# A minibinder against a Pseudoxanthomonas diphosphokinase

## The starting design

The starting design was a 91-residue helical minibinder set against 2-amino-4-hydroxy-6-hydroxymethyldihydropteridine diphosphokinase, a folate-pathway enzyme from Pseudoxanthomonas. All structures and binding changes here were computed, and none was measured.

Target: MSEREAAHYLLLLGSAREDAALRVAQARDGLSSLGQIVAVSEVVSGPSVSPGDPHVYANQALRLASPLARDDLNLALKQLEYQLGRRPGDASCAIDIDLAREYDDAGALRWENPAKLAHRLFLDLAAQVQPERA

Starting binder: NSDEGLSEEERKKRRELALKLAFKGFAIRREKDPDEKKLKKFKEDIEKNPEYKKLIEERLGNVKDPKTFFKKLLVYGLKVIKENIEEKLKQ

Predicted complex (target, then binder):
């Protein structure tokens, strides 16, 4: 896929289920139907970043090269979460796939959702997959 | 029924071709609001590829209006994405 025919997106994957690493891996497999995964971060297991949430999470960032516009991609990500078993009202997060950034052709930040990057954990994972500036 | 009698390999090839075609349509939408001239050129370029032309005729029919073609292609493309996810998640 040509870089000019795709935008690059930062995605944040997370799961609080006992098989969290497997669920994050399944999310990566499904994302290949939305574009090309061009970088992945380490997977980090640890306590929830949300106060009062007792669950242990596996979290990973990745960069996806996709022809979809940001809004179209976000809708497809919600569909993918549902196909991966996410349901409203679940006691623990089956899977979460958050669209956090869009980069331009030169690797510069075009758009960001700062709420998804408010915690040091996610900033560290994002740094592992951000594009190099041309 | 164009899928009747196809091997699993042939069905996979067709889904991959359909995904590539869908991605071309979404790329056009990503570039702001395409005008009618751009949509006409897009349709012409797609139809120059005999594999895409055959797939379009089978799935979308013979659609002459470029705007209608583009809308139908995007709707079909979302369906293709959903089905590709389903196939990948079967394990």
């Amino acid at each position: 896929m040509s870089e000019r025919e795709a935008a690059h997106y930062l995605l944040l994957l997370g799961s609080a289920r006992e098989d969290a690493a497997l669920r994050v891996a399944q999310a990566r497999d499904g994302l290949s139907s939305l574009g090309q995964i061009v970088a992945v971060s380490e997977v980090v297991s640890g306590p929830s970043v949300s106060p009062g949430d007792p669950h242990v999470y596996a979290n990973q960032a990745l960069r996806l090269a996709s022809p979809l516009a940001r809004d179209d991609l976000n809708l497809a990500l919600k569909q993918l979460e549902y196909q991966l078993g996410r349901r409203p009202g679940d006691a623990s997060c089956a899977i979460d796939i958050d669209l956090a950034r869009e980069y331009d052709d030169a690797g510069a930040l075009r758009w960001e959702n700062p709420a998804k990057l408010a915690h040091r954990l996610f900033l560290d994972l994002a740094a592992q997959v951000q594009p190099e500036r041309a | 029924n164009s899928d009747e009698g196809l091997s699993e390999e042939e069905r996979k090839k067709r889904r991959e071709l359909a995904l590539k075609l869908a991605f071309k349509g979404f790329a056009i939408r990503r570039e702001k609001d395409p005008d009618e001239k751009k949509l006409k050129k897009f349709k012409e370029d797609i139809e120059k590829n005999p594999e895409y032309k055959k797939l379009i005729e089978e799935r979308l029919g013979n659609v002459k209006d470029p705007k209608t073609f583009f809308k139908k292609l995007l709707v079909y493309g979302l369906k293709v994405i959903k089905e590709n996810i389903e196939e990948k998640l079967k394990q």

The binder's helix 1 lay along the target's Pro67–Ala69 loop, reaching its N-terminus and Asp72. Helix 4 lay across two target helices, one bearing Ser32 to Leu34 and the other Gln79 to Leu84. Each step edited the binder and was compared with the baseline, the best design up to that point.

## The Leu34 patch and helix 4

Step 1, Phe23Glu, replaced a helix 1 ring that rested on the target's Met1, Leu34, Gly35, Pro67 and Leu68. Introducing it brought a steep decline in predicted binding, with no reliable placement of the binder. Burying a carboxylate against this largely nonpolar patch was probably costly.

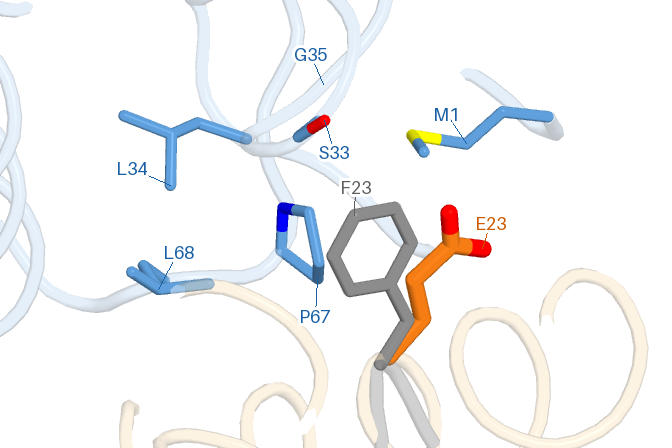
Phe23Glu overlaid on the earlier pose near target Leu34 and Pro67, with the old side chain gray, the new one orange and target residues blue. The close-ups each come from a single predicted structure, whose polar contacts are dashed; only those that persist from model to model count as bonds in the text.

Step 2, Phe23Ile/Glu86Phe, removed the same ring along with a helix 4 glutamate that grazed the target's Gln83. With both made, predicted binding was badly compromised and the docking uncertain. Branched isoleucine may have fitted poorly where a flat ring had lain, but either edit could have been responsible.

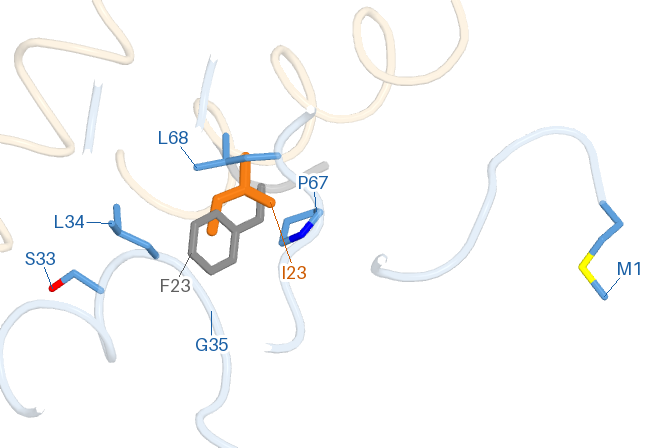
Phe23Ile beside target Leu34, Pro67 and Leu68.

Step 3, Asn84Arg, lengthened a helix 4 residue that just brushed the target's Ser33. The binder's modelled engagement was severely impaired, and no dependable complex emerged. So faint a contact did not explain the loss, though arginine may have lacked room.

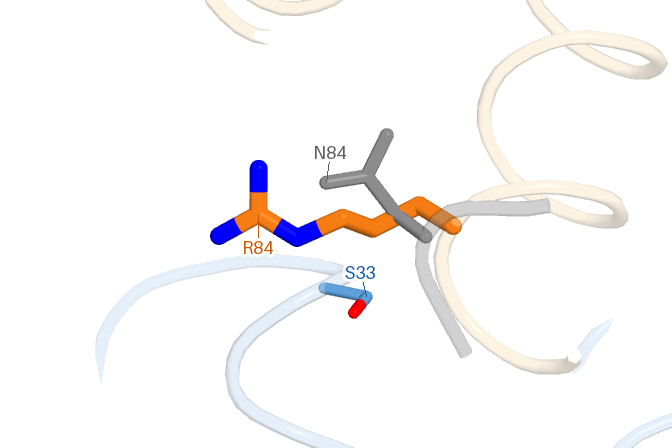
Asn84Arg next to target Ser33.

Step 4, Glu86Gln/Leu89Val, neutralized the glutamate near the target's Gln83 and shortened a leucine lying against Gln83 and Leu84. The pair likely left complex formation about unchanged, and the baseline stood. Gln86 packed against Gln83 and made a backbone hydrogen bond with it, Val89 kept only Leu84, and the binder's Ile81 lost the target's Leu34. Gains and losses may have cancelled.

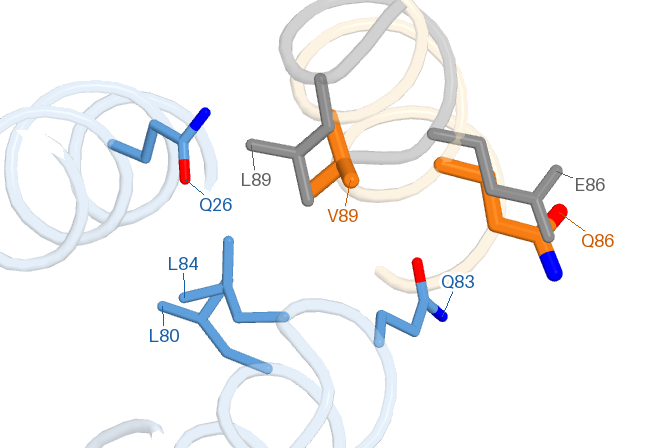
Glu86Gln/Leu89Val with target Gln26, Leu80, Gln83 and Leu84.

## The Asp72 salt bridge and the periphery

Step 5, Arg29Trp, replaced the helix 1 arginine that formed a salt bridge with the target's Asp72. The model returned greatly impaired binding and no trustworthy pose. A bulky, neutral indole was presumably a poor partner for the carboxylate.

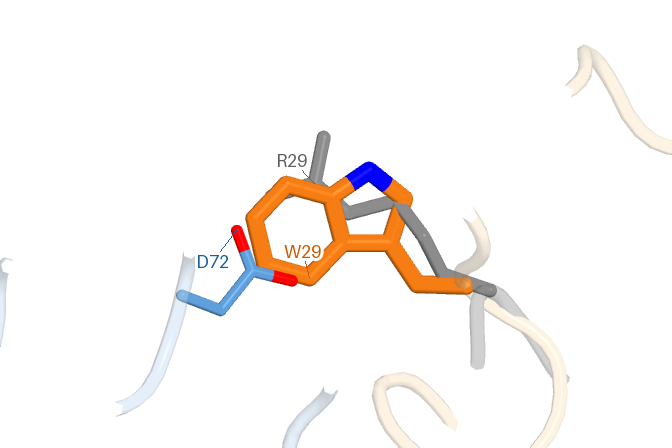
Arg29Trp overlaid on the earlier pose, with target Asp72.

Step 6, Leu89Arg, put a charge where leucine had met the target's Gln83 and Leu84. Predicted binding fell sharply, leaving the binder's position unresolved. This spot near the end of helix 4 seemed to suit a compact, nonpolar side chain.

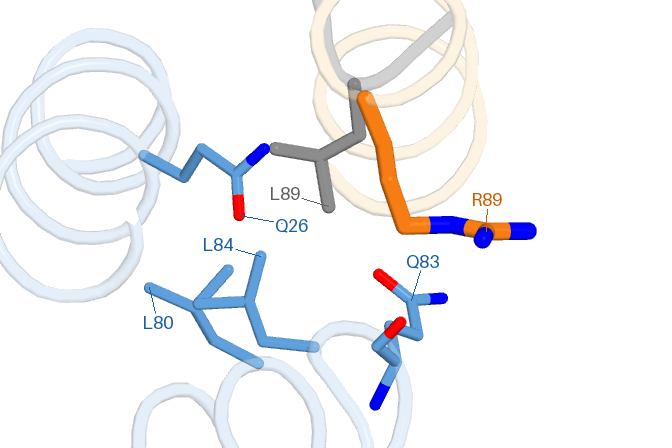
Leu89Arg near target Leu80, Gln83 and Leu84.

Step 7, Leu19Phe/Gln91Arg, changed a helix 1 leucine that skimmed the target's Ser33 and a terminal glutamine with no lasting target contact. Together they were predicted to weaken binding greatly, and no credible docking remained. The old contacts offered little explanation, and neither edit was tested alone.

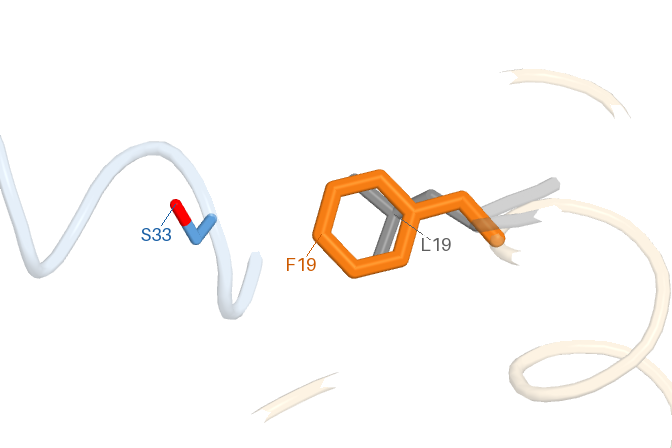
Leu19Phe beside target Ser33.

Step 8, Lys54Glu, reversed a charge on helix 3, where the lysine had no persistent contact with the target. Predicted engagement was enhanced, and this became the baseline. Glu54 also stayed clear of the target, so contacts did not explain the gain. A change in the binder's own charge balance was one possibility.

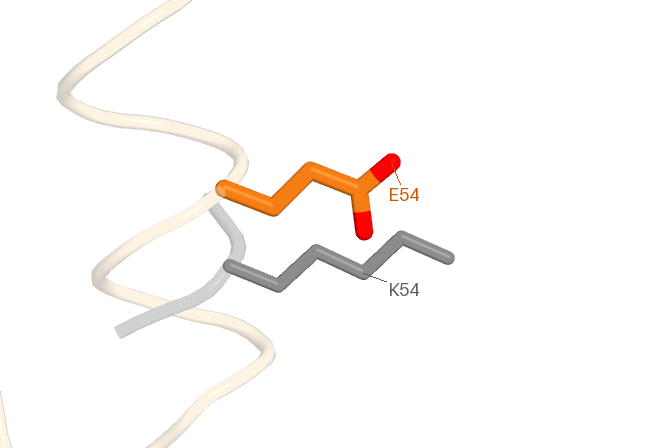
Lys54Glu, with no target residue close enough to be drawn.

Step 9, Leu89Tyr, enlarged the leucine, which in this baseline touched the target's Gln26 as well as Gln83 and Leu84. The edit strongly disfavored the modelled complex, which had no reliable pose. Like arginine, tyrosine may have been too long and too polar at its tip.

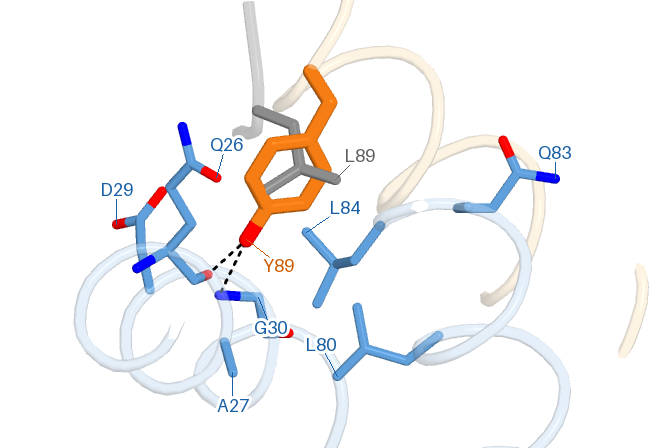
Leu89Tyr among target Gln26, Leu80, Gln83 and Leu84.

## Helix 1 and the target's loops

Step 10, Arg30His/Lys82Tyr, changed both contacting helices. Arg30 had hydrogen-bonded to the backbone of the target's Arg4, Glu5 and Pro67 and leaned on Ala6, Leu68 and Ala69. Lys82 had lain against the target's Gln79 and made a backbone hydrogen bond with Gln83. The model gave far weaker binding and an uncertain placement. Histidine probably could not span the arginine's partners, although tyrosine may have contributed.

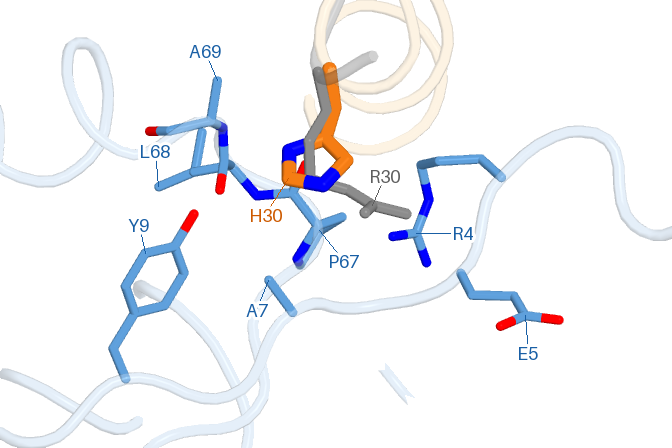
Arg30His near target Arg4, Glu5 and Pro67 to Ala69.

Step 11, Phe23His, exchanged the ring covering the target's Ser33, Leu34, Gly35, Pro67 and Leu68 for a smaller, polar one. Predicted binding improved, and the edit joined Lys54Glu in the baseline. His23 kept Leu34 and Pro67 and hydrogen-bonded to the backbone of Ser33. The binder's Arg30 also gained the target's Ala7, while Asn84 and Lys88 settled against Ser33. Unlike glutamate or isoleucine, histidine preserved a flat ring, and its added hydrogen bond likely helped.

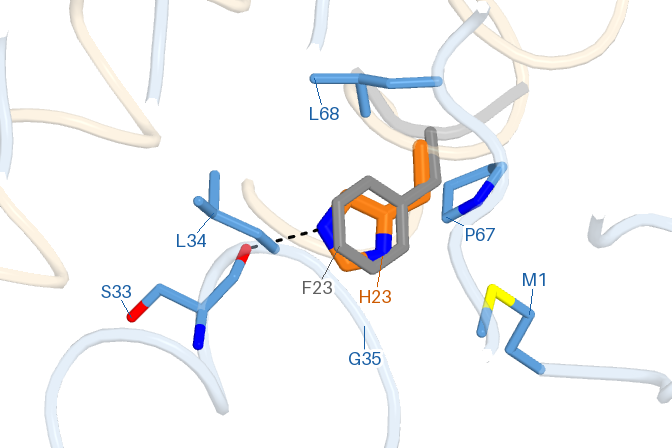
Phe23His with target Ser33, Leu34 and Pro67.

Step 12, Arg30Ala, cut away the side chain that bonded to the target's Glu5 and Pro67 backbone and touched Ala6, Ala7, Leu68 and Ala69. Predicted binding was weakened. Ala30 touched only Arg4 and Ala69, so the lost hydrogen bonds and packing were the likely cost.

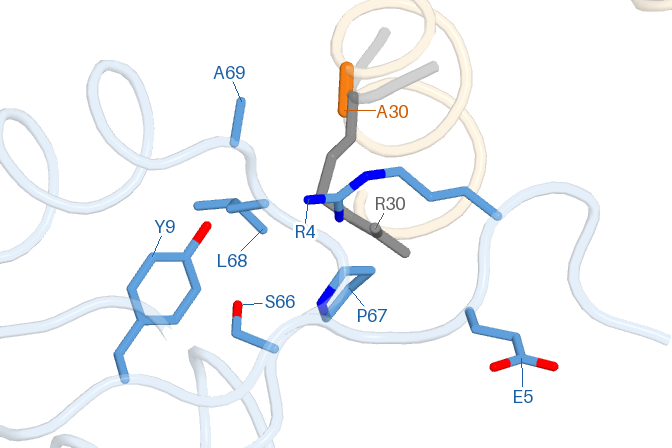
Arg30Ala near target Arg4, Pro67 and Ala69.

Step 13, Arg29Leu/Lys82Val, removed the binder's salt bridge to Asp72 and the lysine lying along the target's Gln79 and Gln83. Modelled engagement was heavily impaired, with no convincing pose. Leucine could offer the aspartate no polar partner, but valine, a poor helix former, may have shared the blame.

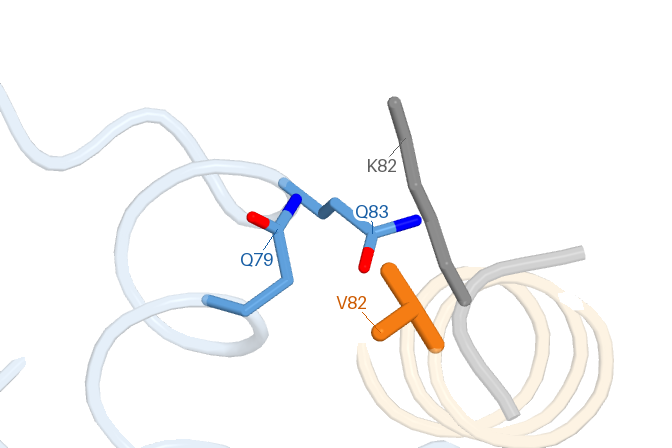
Lys82Val overlaid on the earlier pose, with target Gln79 and Gln83.

Step 14, Arg29Asn, put a short amide in place of the arginine paired with the target's Asp72. The edit likely disfavored complex formation. Asn29 still hydrogen-bonded to Asp72, but the binder's His23, Arg30 and Lys88 lost their packing on Leu34, Ala7 and Ser33, respectively. A neutral hydrogen bond apparently replaced the salt bridge only in part.

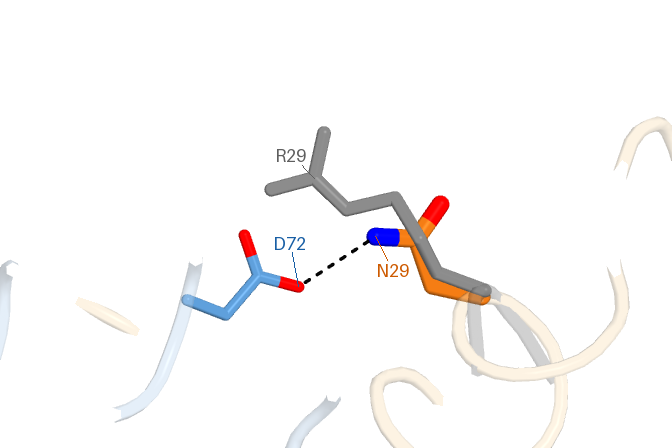
Arg29Asn facing target Asp72.

## The Gln83 face and the two arginines

Step 15, Lys82Pro/Lys88Leu, replaced two helix 4 lysines. The first had met the target's Gln79 and Gln83, while the second had hydrogen-bonded to Ser32 and rested on Ser32 and Ser33. The model returned much poorer binding and could not place the binder reliably. Proline could have distorted the helix and leucine could not supply the side-chain hydrogen bond, but their effects were not separated.

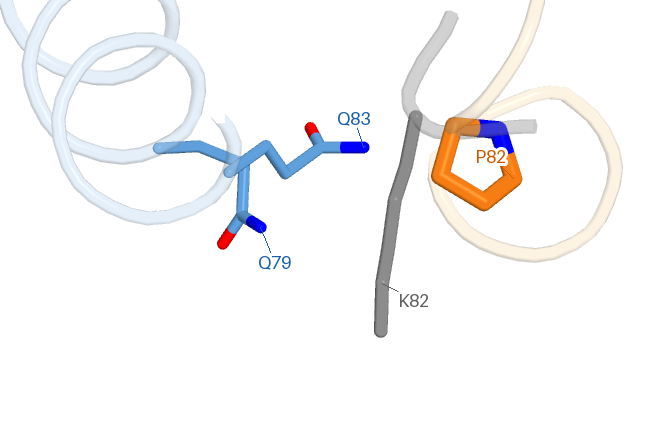
Lys82Pro overlaid on the earlier pose, with target Gln79 and Gln83.

Step 16, Arg30Leu/Ile81His, replaced the arginine bonded to the target's Glu5 and Pro67 backbone and a helix 4 isoleucine touching its Leu34. Predicted binding dropped steeply, and the docking became doubtful. One edit removed hydrogen-bond donors and the other made a hydrophobic contact polar, so either may have mattered.

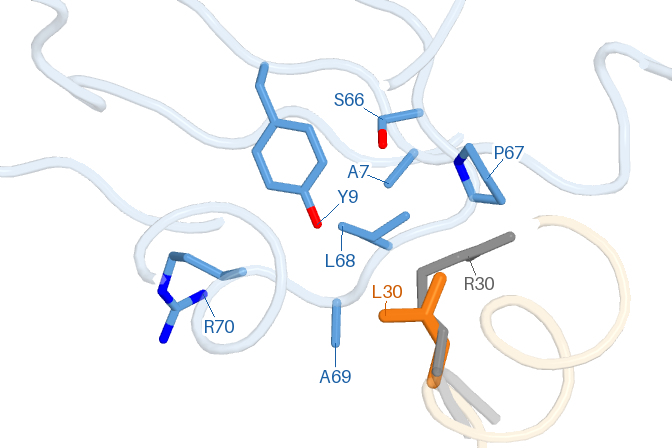
Arg30Leu overlaid on the earlier pose, near target Ala7 and Pro67 to Ala69.

Step 17, Ala27Lys/Ile85Met, changed a helix 1 alanine that only grazed the target's Glu5 and Pro67, and a helix 4 isoleucine resting on Leu80 and Gln83. Predicted binding improved, and both edits entered the baseline. Lys27 lay against Glu5, and Met85 added Leu34 and Gln79 to the isoleucine's partners. The binder's Arg30 regained its backbone bond to Arg4, while Lys88 lost Ser33. Flexible methionine may have filled the space between the target helices, and lysine may have suited the nearby acid, but neither could be credited alone.

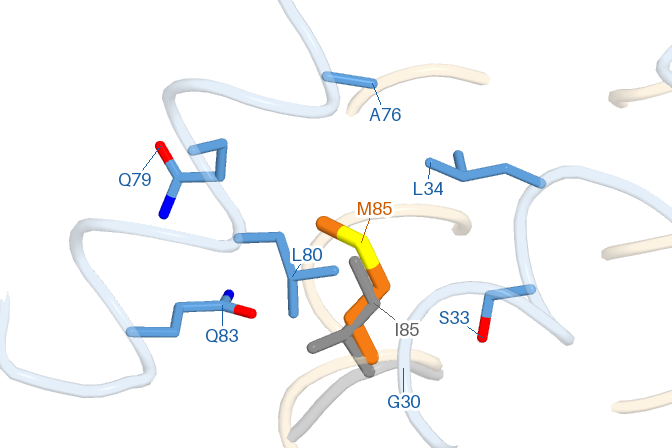
Ile85Met among target Leu34, Gln79, Leu80 and Gln83.

Step 18, Arg29Leu/Leu89Thr, removed the salt bridge to the target's Asp72 and shrank the leucine touching its Gln26, Gln83 and Leu84. Modelled engagement was far poorer, with no secure placement. The missing salt bridge was a plausible cause, given the other edits at position 29, though threonine's share was unknown.

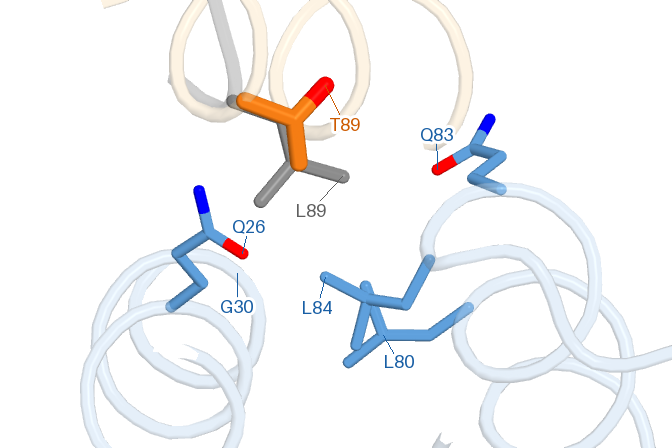
Leu89Thr overlaid on the earlier pose, near target Gln26, Gln83 and Leu84.

Step 19, Arg30Lys, kept the charge of the residue bonded to the target's Arg4, Glu5 and Pro67 backbone and lying on Ala6, Ala7, Leu68 and Ala69. The edit was predicted to disfavor the complex strongly. Lys30 bonded instead to the backbone of Ser66 and touched Pro67 to Ala69, while the binder's Lys27 lost Glu5. Arginine's branched guanidinium apparently tied together two target segments in a way one amine could not. The contacts did not explain why lysine cost more than alanine had.

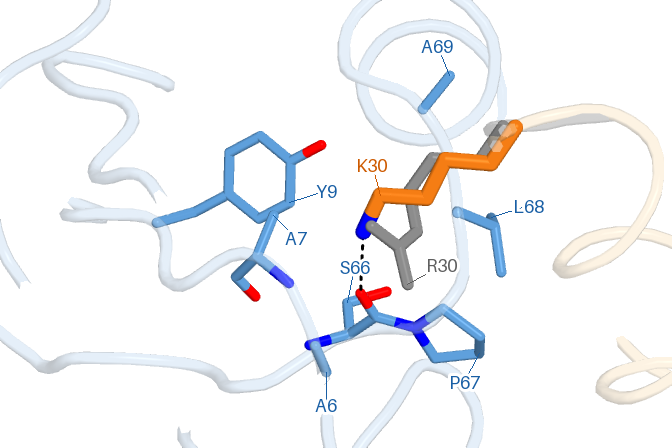
Arg30Lys near target Ser66 to Ala69.

## The resulting complex

The best design came from step 17 and carried Phe23His/Ala27Lys/Lys54Glu/Ile85Met. Its interface was modelled with confidence, and its predicted binding was far better than that of the starting design.

Final binder: NSDEGLSEEERKKRRELALKLAHKGFKIRREKDPDEKKLKKFKEDIEKNPEYKELIEERLGNVKDPKTFFKKLLVYGLKVIKENMEEKLKQ

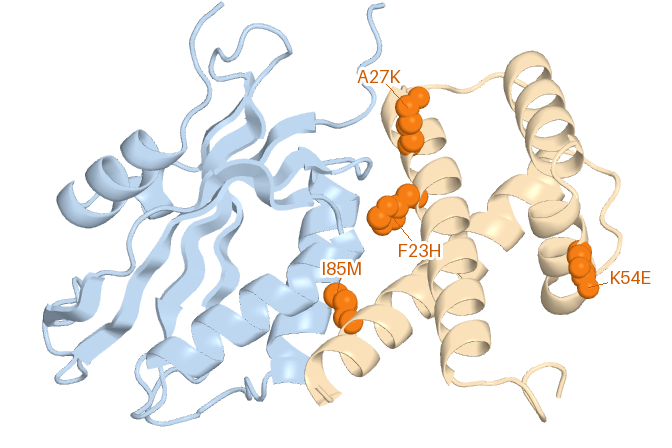
The whole final complex, with the target pale blue, the binder pale orange and side chains that differ from the start as orange spheres.

## What the target wants

On binder helix 1, the predictions favored arginine at 29 for the target's Asp72, and arginine at 30 for the backbone of Arg4, Glu5 and Pro67. Every variant that replaced either lost ground, even with lysine at 30. Position 23 favored a flat ring over the target's Pro67, preferably histidine bonding to Ser33. Phe26, never edited, covered the target's Leu68 and Asp72.

On helix 4, they favored a compact hydrophobic residue at 89 against the target's Leu84, and keeping the small, polar Asn84 beside Ser33. Methionine at 85, reaching the target's Leu34 and Leu80, was favored in combination with lysine at 27 near Glu5. Lys82 seemed worth keeping against the target's Gln79 and Gln83, although it was changed only in pairs. Away from the interface, glutamate was preferred to lysine at 54.

The clearest things to avoid, by these predictions, were glutamate at binder position 23, arginine at 84, arginine or tyrosine at 89, and the loss of either arginine at 29 and 30.